An aspartate on a short helix, preceded by a pair of arginines and surrounded by hydrophobic side chains, marks this site on the CBS domain of rat H(+)/Cl(-) exchange transporter 3. The binder is an antibody Fv, with chains VH and VL each numbered sequentially rather than by an antibody scheme. All structures and binding effects here are model predictions, and experiments might show otherwise.

Target: MRPRRSDPPLAVLTQDNMTVDDIENMINETSYNGFPVIMSKESQRLVGFALRRDLTIAIESARKK

Starting design: VH: QVQLVQSGAEVKKPGASVKVSCKASGYTLTVHNLNWMRQAPGQGLEWMGWIFPVIGLMTYADKFQGRVTFTLDTSISTAYMELSRLRSDDTAVYYCARRSYDDGESVYIDIWGQGTLVTVSS VL: DVVMTQSPLSLPVTLGQPASISCRSSQSLVTKYGPNALHWYLQKPGQSPQLLIYEVSNRFSGVPDRFSGSGSGTDFTLKISRVEAEDVGVYYCMQYARLPFTFGQGTKLEIK

In silico complex, binder last:
């Protein structure tokens, strides 16, 4: 196993420390339909997957406010 | 077999609160977004909000903001919707319903609970 | 909010005849993030809603091919080529493009 990085791998979301800007940037910079979500950069424990379409809907709603 | 089973009907007085449970079986509750809808007698469907469990987000429709709370108890695969300061126009059948997961190409709500009638009367 | 408007609200149909239900959105459902997330549900008497058509024109598993959907942008149509007794209920369109998700008022289909 590689040593723990300070940032998650590309196209991976971190449940404990991800902002709307971070999510939006990842969505805009990739074409993946889903993103692995890990608990933290330290644990690297996979929590699940977030669908691009749901993330996009949520971010668009948050930006309007 | 995938299903959502909701708690039984409730009768409440104005000003009270109600907490409806929604137990998931046949899938992992935290994988799929869970929506809450309601339907007043003889009326149409109204979206109340959703739980996006993977990112820890609850979003409430503006109409219910401040009165509704969604929670999960993953140890028993159960979601909850609590609505406070009830009034007579909150009388409705309340539904939980999950969003499908098919690798992100399509988004639709495919499984609905059986509904929970909440009657608010003085 | 996106307002979804259905017509007609009441639809009496003779058994075996076609039926058509219109749904119009107050805002375009076309987004840069995917196809039009416009869905059709049937709520049979005493039951929870069940999915018929997703993303405008895709029949959900187990839905007969007499059901079809079409449209884009703001105007959408559900068609039933030959109405059967089991088709009785209230039909709803729903948009899953923008929060809050919203439904049409419903179209009550009855056999006359």
């Amino acid at each position: 196993m590689r040593p723990r990085r300070s940032d998650p791998p590309l196209a991976v979301l971190t449940q404990d420390n991800m902002t709307v800007d971070d999510i939006e940037n990842m969505i805009n910079e990739t074409s993946y339909n889903g993103f692995p979500v890990i608990m933290s950069k330290e644990s690297q424990r996979l929590v699940g997957f977030a669908l691009r379409r749901d993330l996009t809907i949520a971010i668009e709603s948050a930006r309007k406010k | 077999q995938v299903q959502l089973v909701q708690s039984g009907a409730e009768v409440k007085k104005p000003g009270a609160s109600v907490k409806v449970s929604c137990k998931a079986s046949g899938y992992t509750l935290t994988v799929h977004n869970l929506n809450w809808m309601r339907q007043a007698p003889g009326q149409g469907l109204e979206w109340m909000g959703w739980i996006f469990p993977v990112i820890g987000l609850m979003t409430y429709a503006d109409k219910f903001q401040g009165r509704v709370t969604f929670t999960l108890d993953t140890s028993i695969s159960t979601a909850y919707m609590e609505l406070s300061r009830l009034r007579s126009d909150d009388t409705a059948v309340y539904y939980c319903a999950r969003r499908s997961y098919d690798d992100g190409e399509s988004v639709y709500i495919d499984i609905w609970g059986q509904g929970t009638l909440v009657t608010v009367s003085s | 909010d996106v307002v979804m408007t259905q017509s007609p609200l009441s639809l009496p149909v003779t058994l075996g005849q076609p039926a058509s239900i219109s749904c119009r959105s107050s805002q375009s459902l076309v987004t840069k993030y995917g196809p039009n997330a416009l869905h059709w549900y049937l709520q049979k008497p005493g039951q929870s809603p069940q999915l018929l058509i997703y993303e405008v024109s895709n029949r959900f598993s187990g839905v007969p091919d007499r059901f079809s959907g079409s449209g884009s942008g703001t105007d959408f149509t559900l068609k039933i080529s030959r109405v059967e007794a089991e088709d009785v209920g209230v039909y709803y369109c729903m948009q899953y493009a923008r929060l809050p998700f919203t439904f049409g008022q419903g179209t009550k289909l009855e056999i006359k």

In the starting design, which is the first lead, that aspartate, target D54, forms a salt bridge with VH R99 and hydrogen bonds with VH N33 and VL Y96. Its neighbour, target R53, pairs with VL E55. Each variant is built on the current lead and compared with it.

Do VH S100Y, VH Y101W and VL A37D together weaken binding?

Result: No, predicted binding looks unaffected. In CDR-H3, the tryptophan keeps target L51 and also reaches target F49, while VH Y100 finds no steady partner. VL D37 forms a salt bridge with target R53. Losses elsewhere, including the hydrogen bond from VH N33 to target D54, may offset these additions. The lead is unchanged.

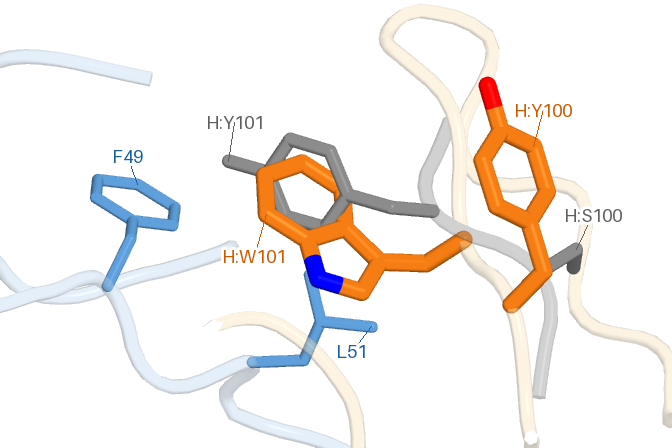
VH Y101W and S100Y are shown with target F49 and L51, with old side chains in gray, new ones in orange and target residues in blue. Here and below, any dashes link polar atoms that lie close in one sampled model; the text follows the consensus of the predictions, so the two can differ.

In which direction do VH L57F, VH M58I and VL Y33F shift affinity?

Result: Neither; predicted affinity stays about the same. VH F57 reaches target V20 and I23, and VL F33 lies against target R52 and R53 as well as T56, which the tyrosine already touched. VH position 58 stays out of steady contact. The wider footprint brings no evident benefit, and nothing is kept.

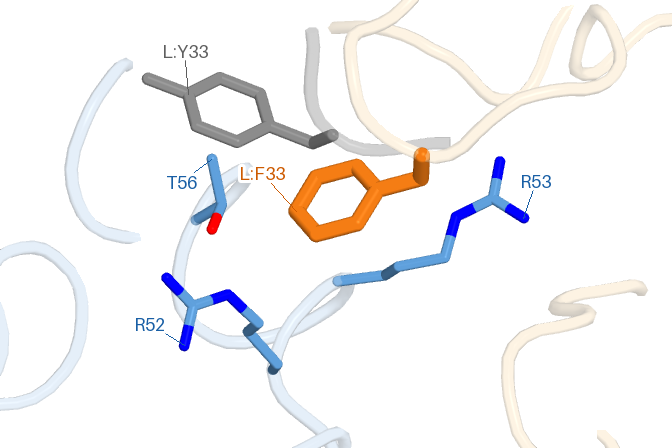
VL Y33F is shown with target R52, R53 and T56, the old binder superimposed on the new pose.

Do VH N33Y and W50Y bring about stronger binding than the current lead's?

Result: No, modelled binding weakens. In the lead, VH N33 hydrogen-bonds to target D54, and VH W50 covers target D54, I57 and A58. The variant cannot be placed reliably, so its contacts are unknown. A bulky ring may crowd the asparagine's space, or tyrosine may cover the helix less well than tryptophan. Both substitutions are dropped.

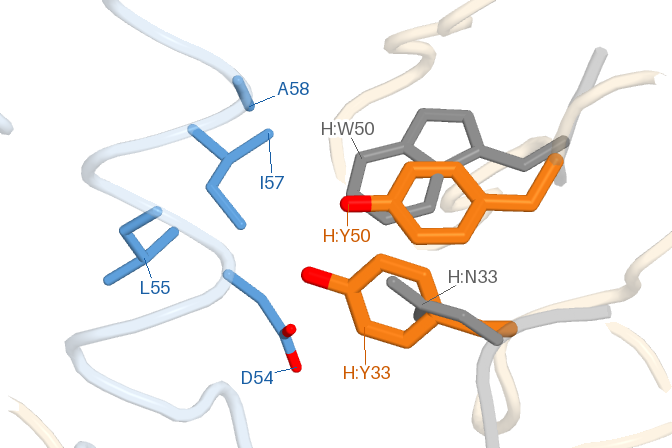
VH W50Y and N33Y are shown with target D54, L55, I57 and A58.

Gain, loss or no change from VH I55V?

Result: A predicted loss. This CDR-H2 isoleucine rests against target L55. Valine is one carbon shorter and may fall short of that hydrophobic partner, although the variant yields no trustworthy structure to confirm it. Isoleucine stays.

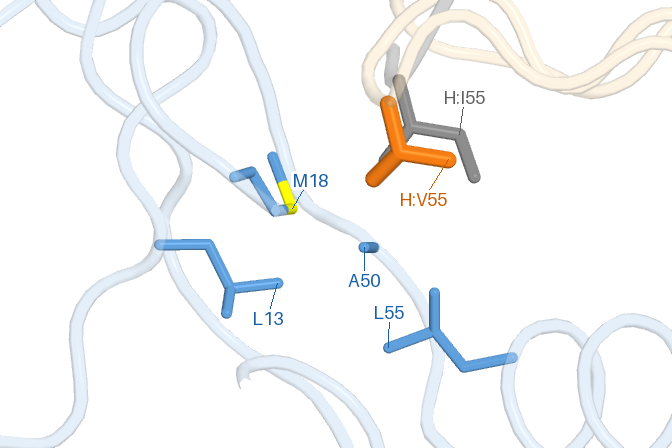
VH I55V is shown with target L13, M18, A50 and L55.

In short, what is the expected effect of VH I55V, VH Y101L and VL G34D?

Result: They are expected to diminish binding. The lead's VH I55 and Y101 touch target L55 and L51 respectively, while VL G34 only grazes target R53. The new arrangement is uncertain. The valine, unfavorable alone, could account for the decline, so the other substitutions cannot be judged. None is adopted.

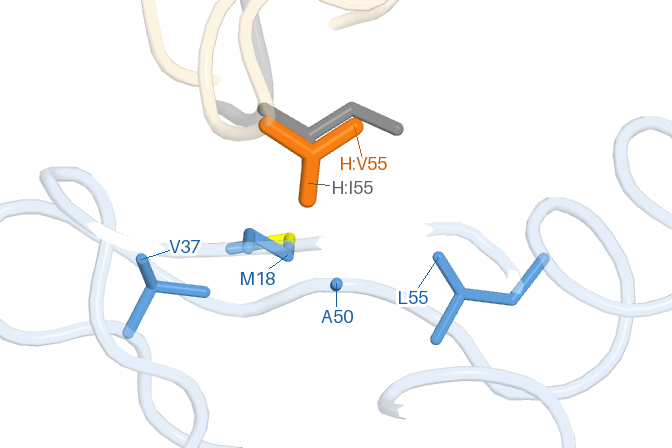
VH I55V is shown with target M18, V37, A50 and L55.

Does VH L57F alone weaken binding?

Result: No, computed binding looks about the same. The ring settles on target A58, which the leucine only brushed, while VL Y96 loses contact with target I57. This CDR-H2 position seems to have room for a larger side chain without rewarding it. The lead keeps leucine.

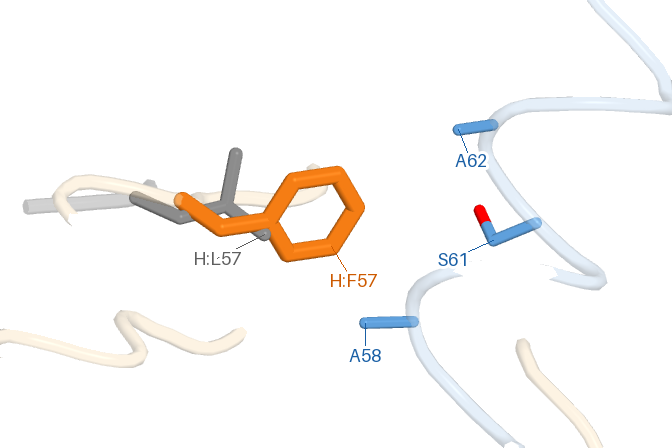
VH L57F is shown with target A58, S61 and A62.

Which way does VH L34I move affinity for the target?

Result: Downward; affinity is predicted to drop. VH L34, in CDR-H1, has no lasting contact with the target, and the variant has no dependable pose, so contacts do not explain this. Isoleucine branches closer to the backbone and might disturb the loop's own packing. It is not kept.

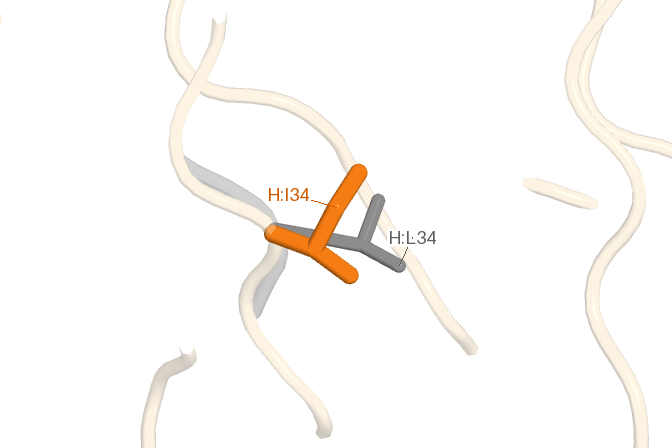
VH L34I is shown with no target residue near enough to draw.

Do VH L57I, VH G104N and VL K32Y give stronger binding than the current lead's?

Result: No; modelled binding roughly matches it. The old residues touch the target faintly at most, and none of the new ones engages it steadily. Elsewhere, hydrogen bonds appear from VH E105 to target N33 and from VL Y33 to target R52, while that from VH N33 to target D54 disappears. The lead stands.

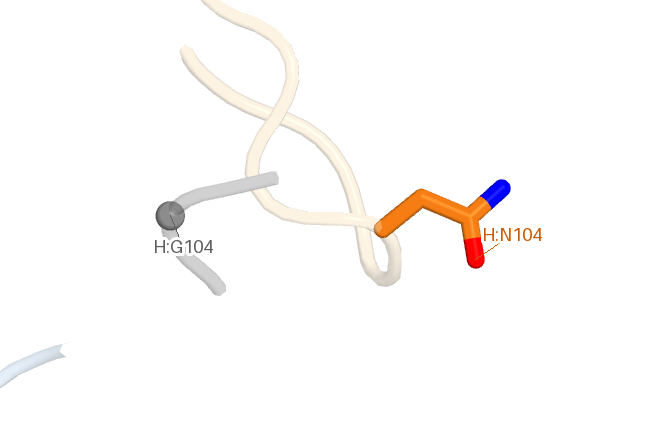
VH G104N is shown with the old binder overlaid on the new pose and no target residue within drawing range.

Gain, loss or no change from VH F52I?

Result: Essentially no change is predicted. The CDR-H2 phenylalanine spans target A50, D54 and L55, whereas isoleucine retains only D54. The backbone of VH D103 gains a hydrogen bond to target N33, which may compensate. An aromatic ring seems dispensable in this setting, but the lead retains it.

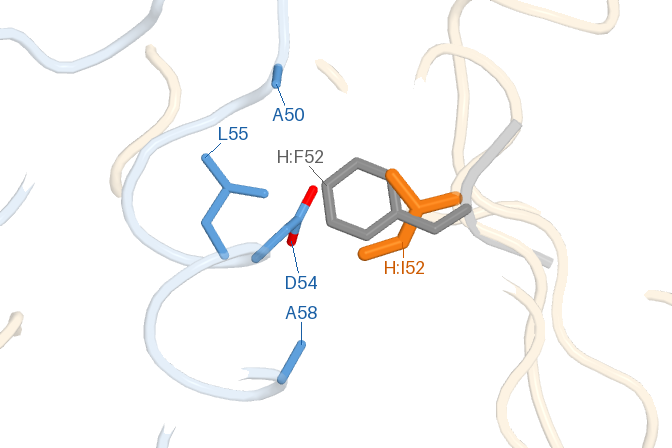
VH F52I is shown with target A50, D54, L55 and A58.

What effect should VH F52N have on binding?

Result: It is expected to diminish binding. No reliable pose emerges, but the comparison with isoleucine is useful: both replacements remove the ring, and only the smaller, polar one is penalized. The surface around target A50 and L55 probably needs a hydrophobic cover. Phenylalanine stays.

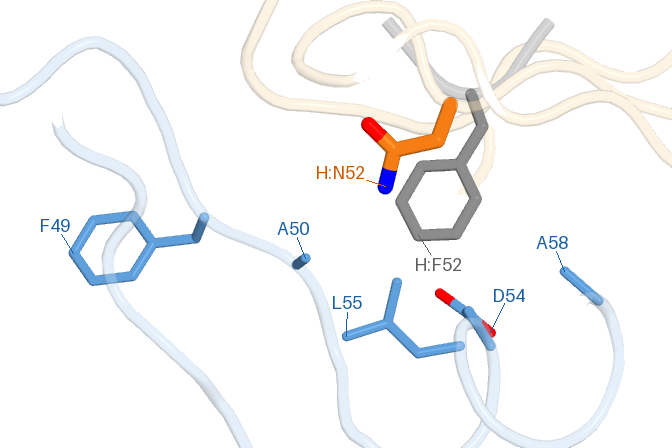
VH F52N is shown with target F49, A50, D54, L55 and A58.

Do VH R99N, Y101F and E105R weaken binding?

Result: No, they are predicted to strengthen it. VH N99 hydrogen-bonds to target D54 in place of the arginine's salt bridge, VH F101 keeps target L51, and VH R105 rests on target N33, which the glutamate only skimmed. VH V107 also gains contact with target L51, and VL Y96 adds packing against target D54. A compact neutral donor may let neighbours close in on the aspartate, though no substitution can be credited separately. This variant becomes the current lead.

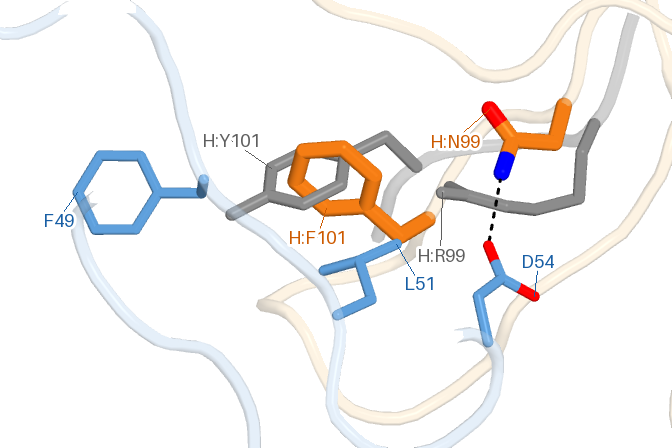
VH R99N and Y101F are shown with target F49, L51 and D54.

In which direction do VH N33D and I55V shift affinity?

Result: Sharply downward, by prediction. VH N33 hydrogen-bonds to target D54, so an aspartate there would probably set negative charge against negative charge. Valine also shortens a side chain that now touches target M18 and L55. With the pose unresolved, both explanations remain inferences. Neither substitution is kept.

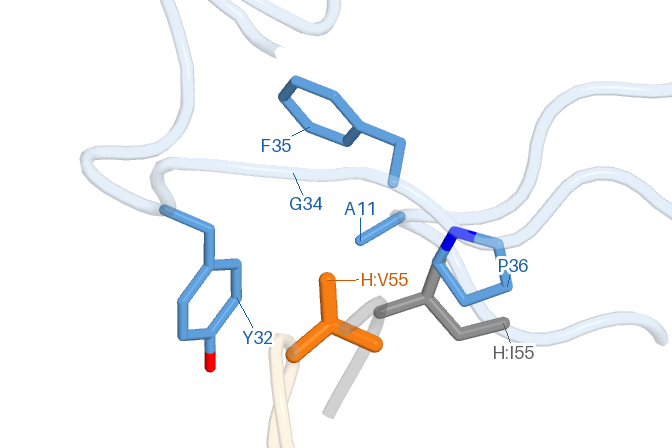
VH I55V is shown with target A11, Y32, G34, F35 and P36, the old binder superimposed on the new pose.

Does VL A97L bring about stronger binding than the current lead's?

Result: Yes, slightly stronger in the model. Alanine and leucine alike make only glancing contact with target I57 from CDR-L3, and the packing just gained by VH V107 and VL Y96 is lost. The contacts do not explain the improvement. VL L97 is carried forward.

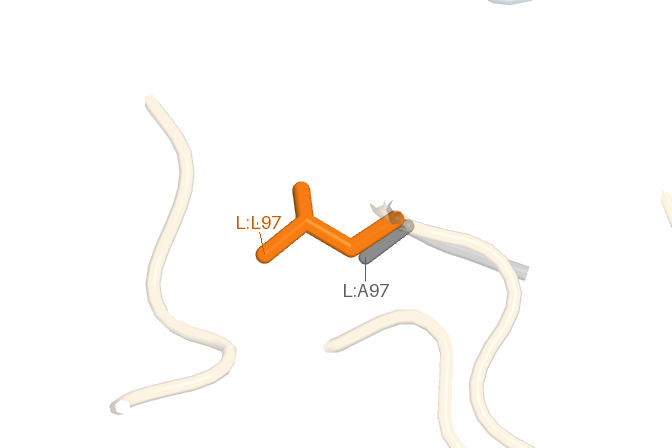
VL A97L is shown with no target residue close enough to draw.

Gain, loss or no change from VH I55V, VH R105L and VL Y33F?

Result: A slight predicted gain. VH L105 lies across target N33, F49 and L51, whereas the lead's arginine hardly reaches target N33. VH V55 keeps target M18 but loses target L55, and VL F33 gives up target R53 for a faint touch on R52. Since valine was unfavorable in an earlier lead, leucine's new hydrophobic contact plausibly outweighs a cost, but this is not isolated. All three enter the lead.

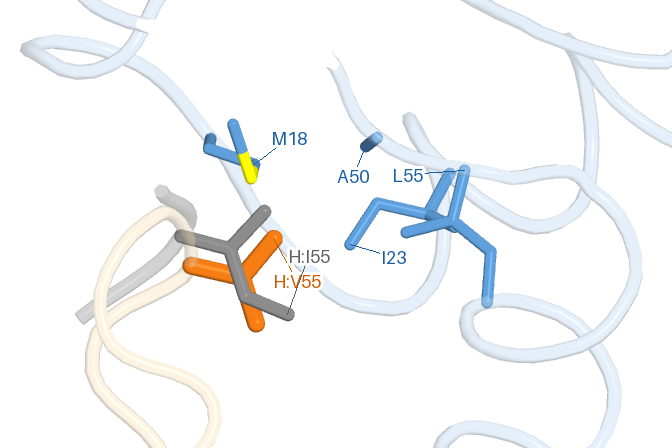
VH I55V is shown with target M18, I23, A50 and L55.

Briefly, what is the expected effect of VH V55L and G104S?

Result: They are expected to enhance binding slightly. Leucine holds target M18 and recovers target L55, while serine, like glycine, scarcely meets target N33. The backbone of VL P35 loses its hydrogen bond to target R53. Restored reach at VH position 55 is the likelier explanation, though serine may influence its loop. Both are carried forward.

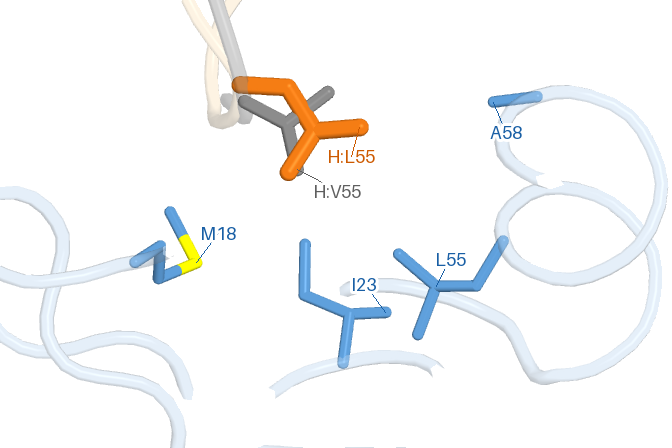
VH V55L is shown with target M18, I23, L55 and A58.

Does VH V107H weaken binding?

Result: Yes, predicted binding is much weaker. Histidine keeps the valine's contacts with target L51 and D54 and even hydrogen-bonds to the aspartate. However, VH N99 loses its own bond to that residue, VH L105 leaves target F49, and VL Y96 leaves target R53. The larger polar ring seems to gain its bond at its neighbours' expense. Valine stays.

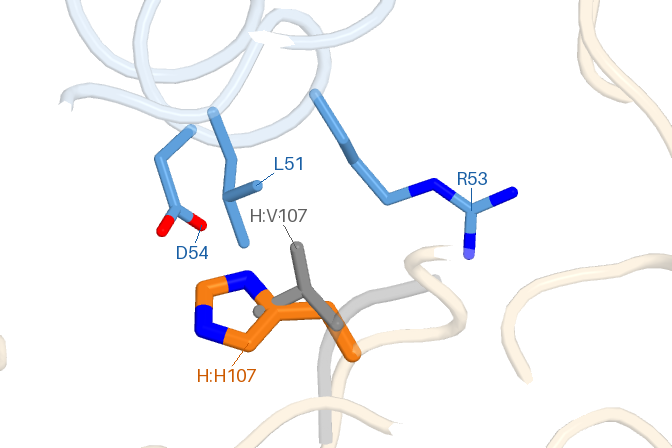
VH V107H is shown with target L51, R53 and D54.

Which way does VL Y96D move affinity?

Result: Downward; computed affinity drops. The CDR-L3 tyrosine lies against target R53 and I57 and hydrogen-bonds to target D54. Aspartate trades these for a salt bridge and a backbone hydrogen bond with target R53. Meanwhile VL E55 loses its bridge to that arginine, and VH N99 its bond to target D54. The new charge pair apparently just displaces an existing one, and the tyrosine is retained.

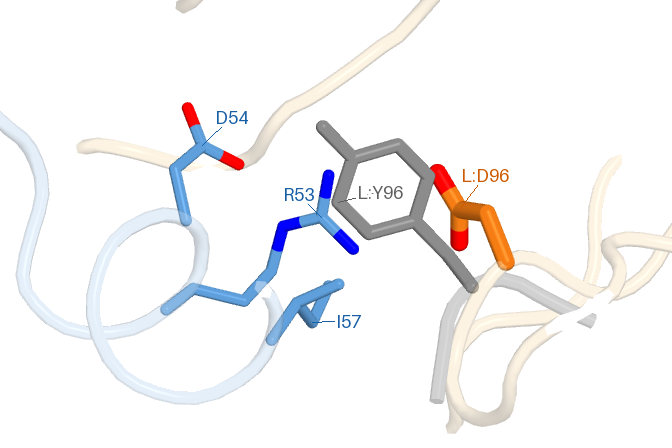
VL Y96D is shown with target R53, D54 and I57.

Do VH F52I, VH N99R and VL G34N give stronger binding than the current lead's?

Result: No, modelled binding weakens greatly. The pose shifts, and VH I52 only grazes target D54 where phenylalanine covered target D54, L55 and A58. VH R99 restores the salt bridge to target D54 but sits near the likewise positive target R53. VL N34 adds a hydrogen bond to that arginine. Repulsion and lost packing may both contribute, even though VH F52I alone was tolerated earlier. Nothing is adopted.

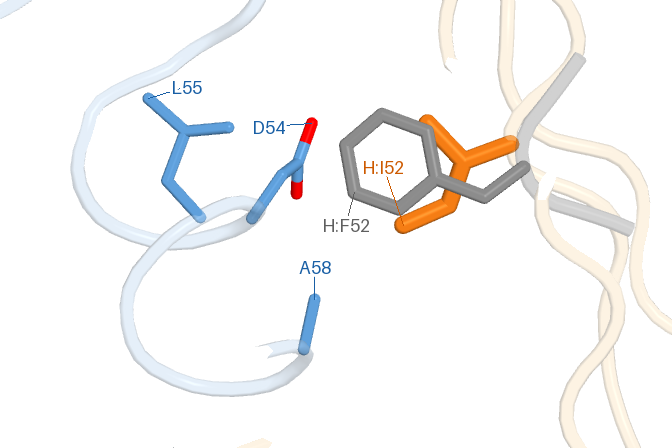
VH F52I is shown with target D54, L55 and A58.

Gain, loss or no change from VH M58A, VL T31S and VL F33Y?

Result: A large predicted loss. VL S31 lacks the threonine's contact with target R53. VL Y33 moves from target S31 and R52 to target R53 and T56, and hydrogen-bonds to target E60. VH position 58 has no steady contact either way. Despite some new bonds, VH W50, L55 and N99 lose target I57, L55 and D54 respectively, suggesting that changes at the rim unsettle the centre. The variant is set aside.

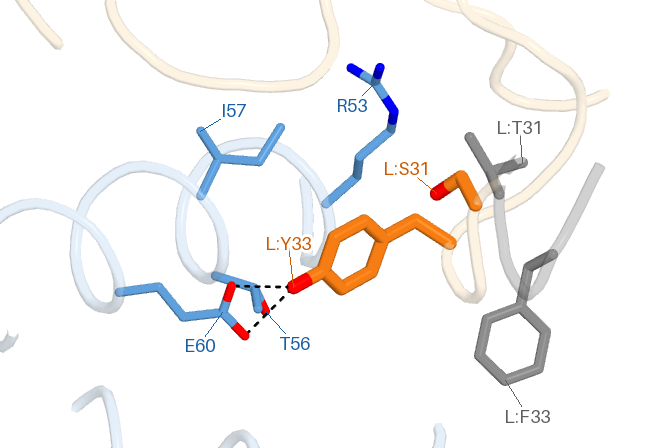
VL F33Y and T31S are shown with target R53, T56, I57 and E60, the old binder overlaid on the new pose.

The best design overall is the lead formed by adding VH V55L and G104S. Relative to the start, it carries VH I55L, R99N, Y101F, G104S and E105L, with VL Y33F and A97L. It is predicted to bind far better than the starting design, and its modelled interface is moderately confident.

Final design: VH: QVQLVQSGAEVKKPGASVKVSCKASGYTLTVHNLNWMRQAPGQGLEWMGWIFPVLGLMTYADKFQGRVTFTLDTSISTAYMELSRLRSDDTAVYYCARNSFDDSLSVYIDIWGQGTLVTVSS VL: DVVMTQSPLSLPVTLGQPASISCRSSQSLVTKFGPNALHWYLQKPGQSPQLLIYEVSNRFSGVPDRFSGSGSGTDFTLKISRVEAEDVGVYYCMQYLRLPFTFGQGTKLEIK

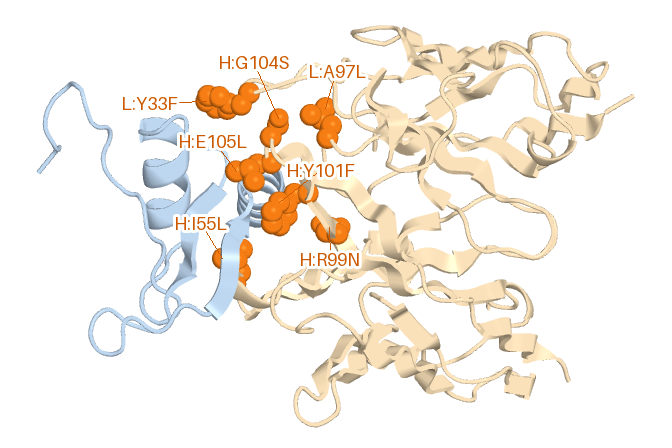
The final complex is shown with the target in pale blue, the binder in pale orange and side chains that differ from the start as orange spheres.

Against this target, the predictions favor neutral hydrogen-bond donors for target D54, supplied by VH N99 and VL Y96, within a broad hydrophobic surround. VH W50 and F52 cover the helix, with VH position 52 preferring a nonpolar side chain. VH position 55 favors an aliphatic residue long enough to reach both target M18 and L55. VH F101, L105 and a compact V107 gather on target L51, while VL Y96, L99 and F101 enclose target I57. Polar contacts complete the interface: VL E55 pairs with target R53, VL R98 with target E60, and the VH V54 backbone with target Q15.

The predictions disfavor asparagine at VH position 52, histidine at VH 107, isoleucine at VH 34 and aspartate in place of VL Y96. Combined variants also caution, less directly, against acid at VH position 33 beside target D54, arginine at VH 99 near target R53, and disturbing VL T31 and F33. Added salt bridges and hydrogen bonds are best avoided when they displace the contacts already arranged around target D54.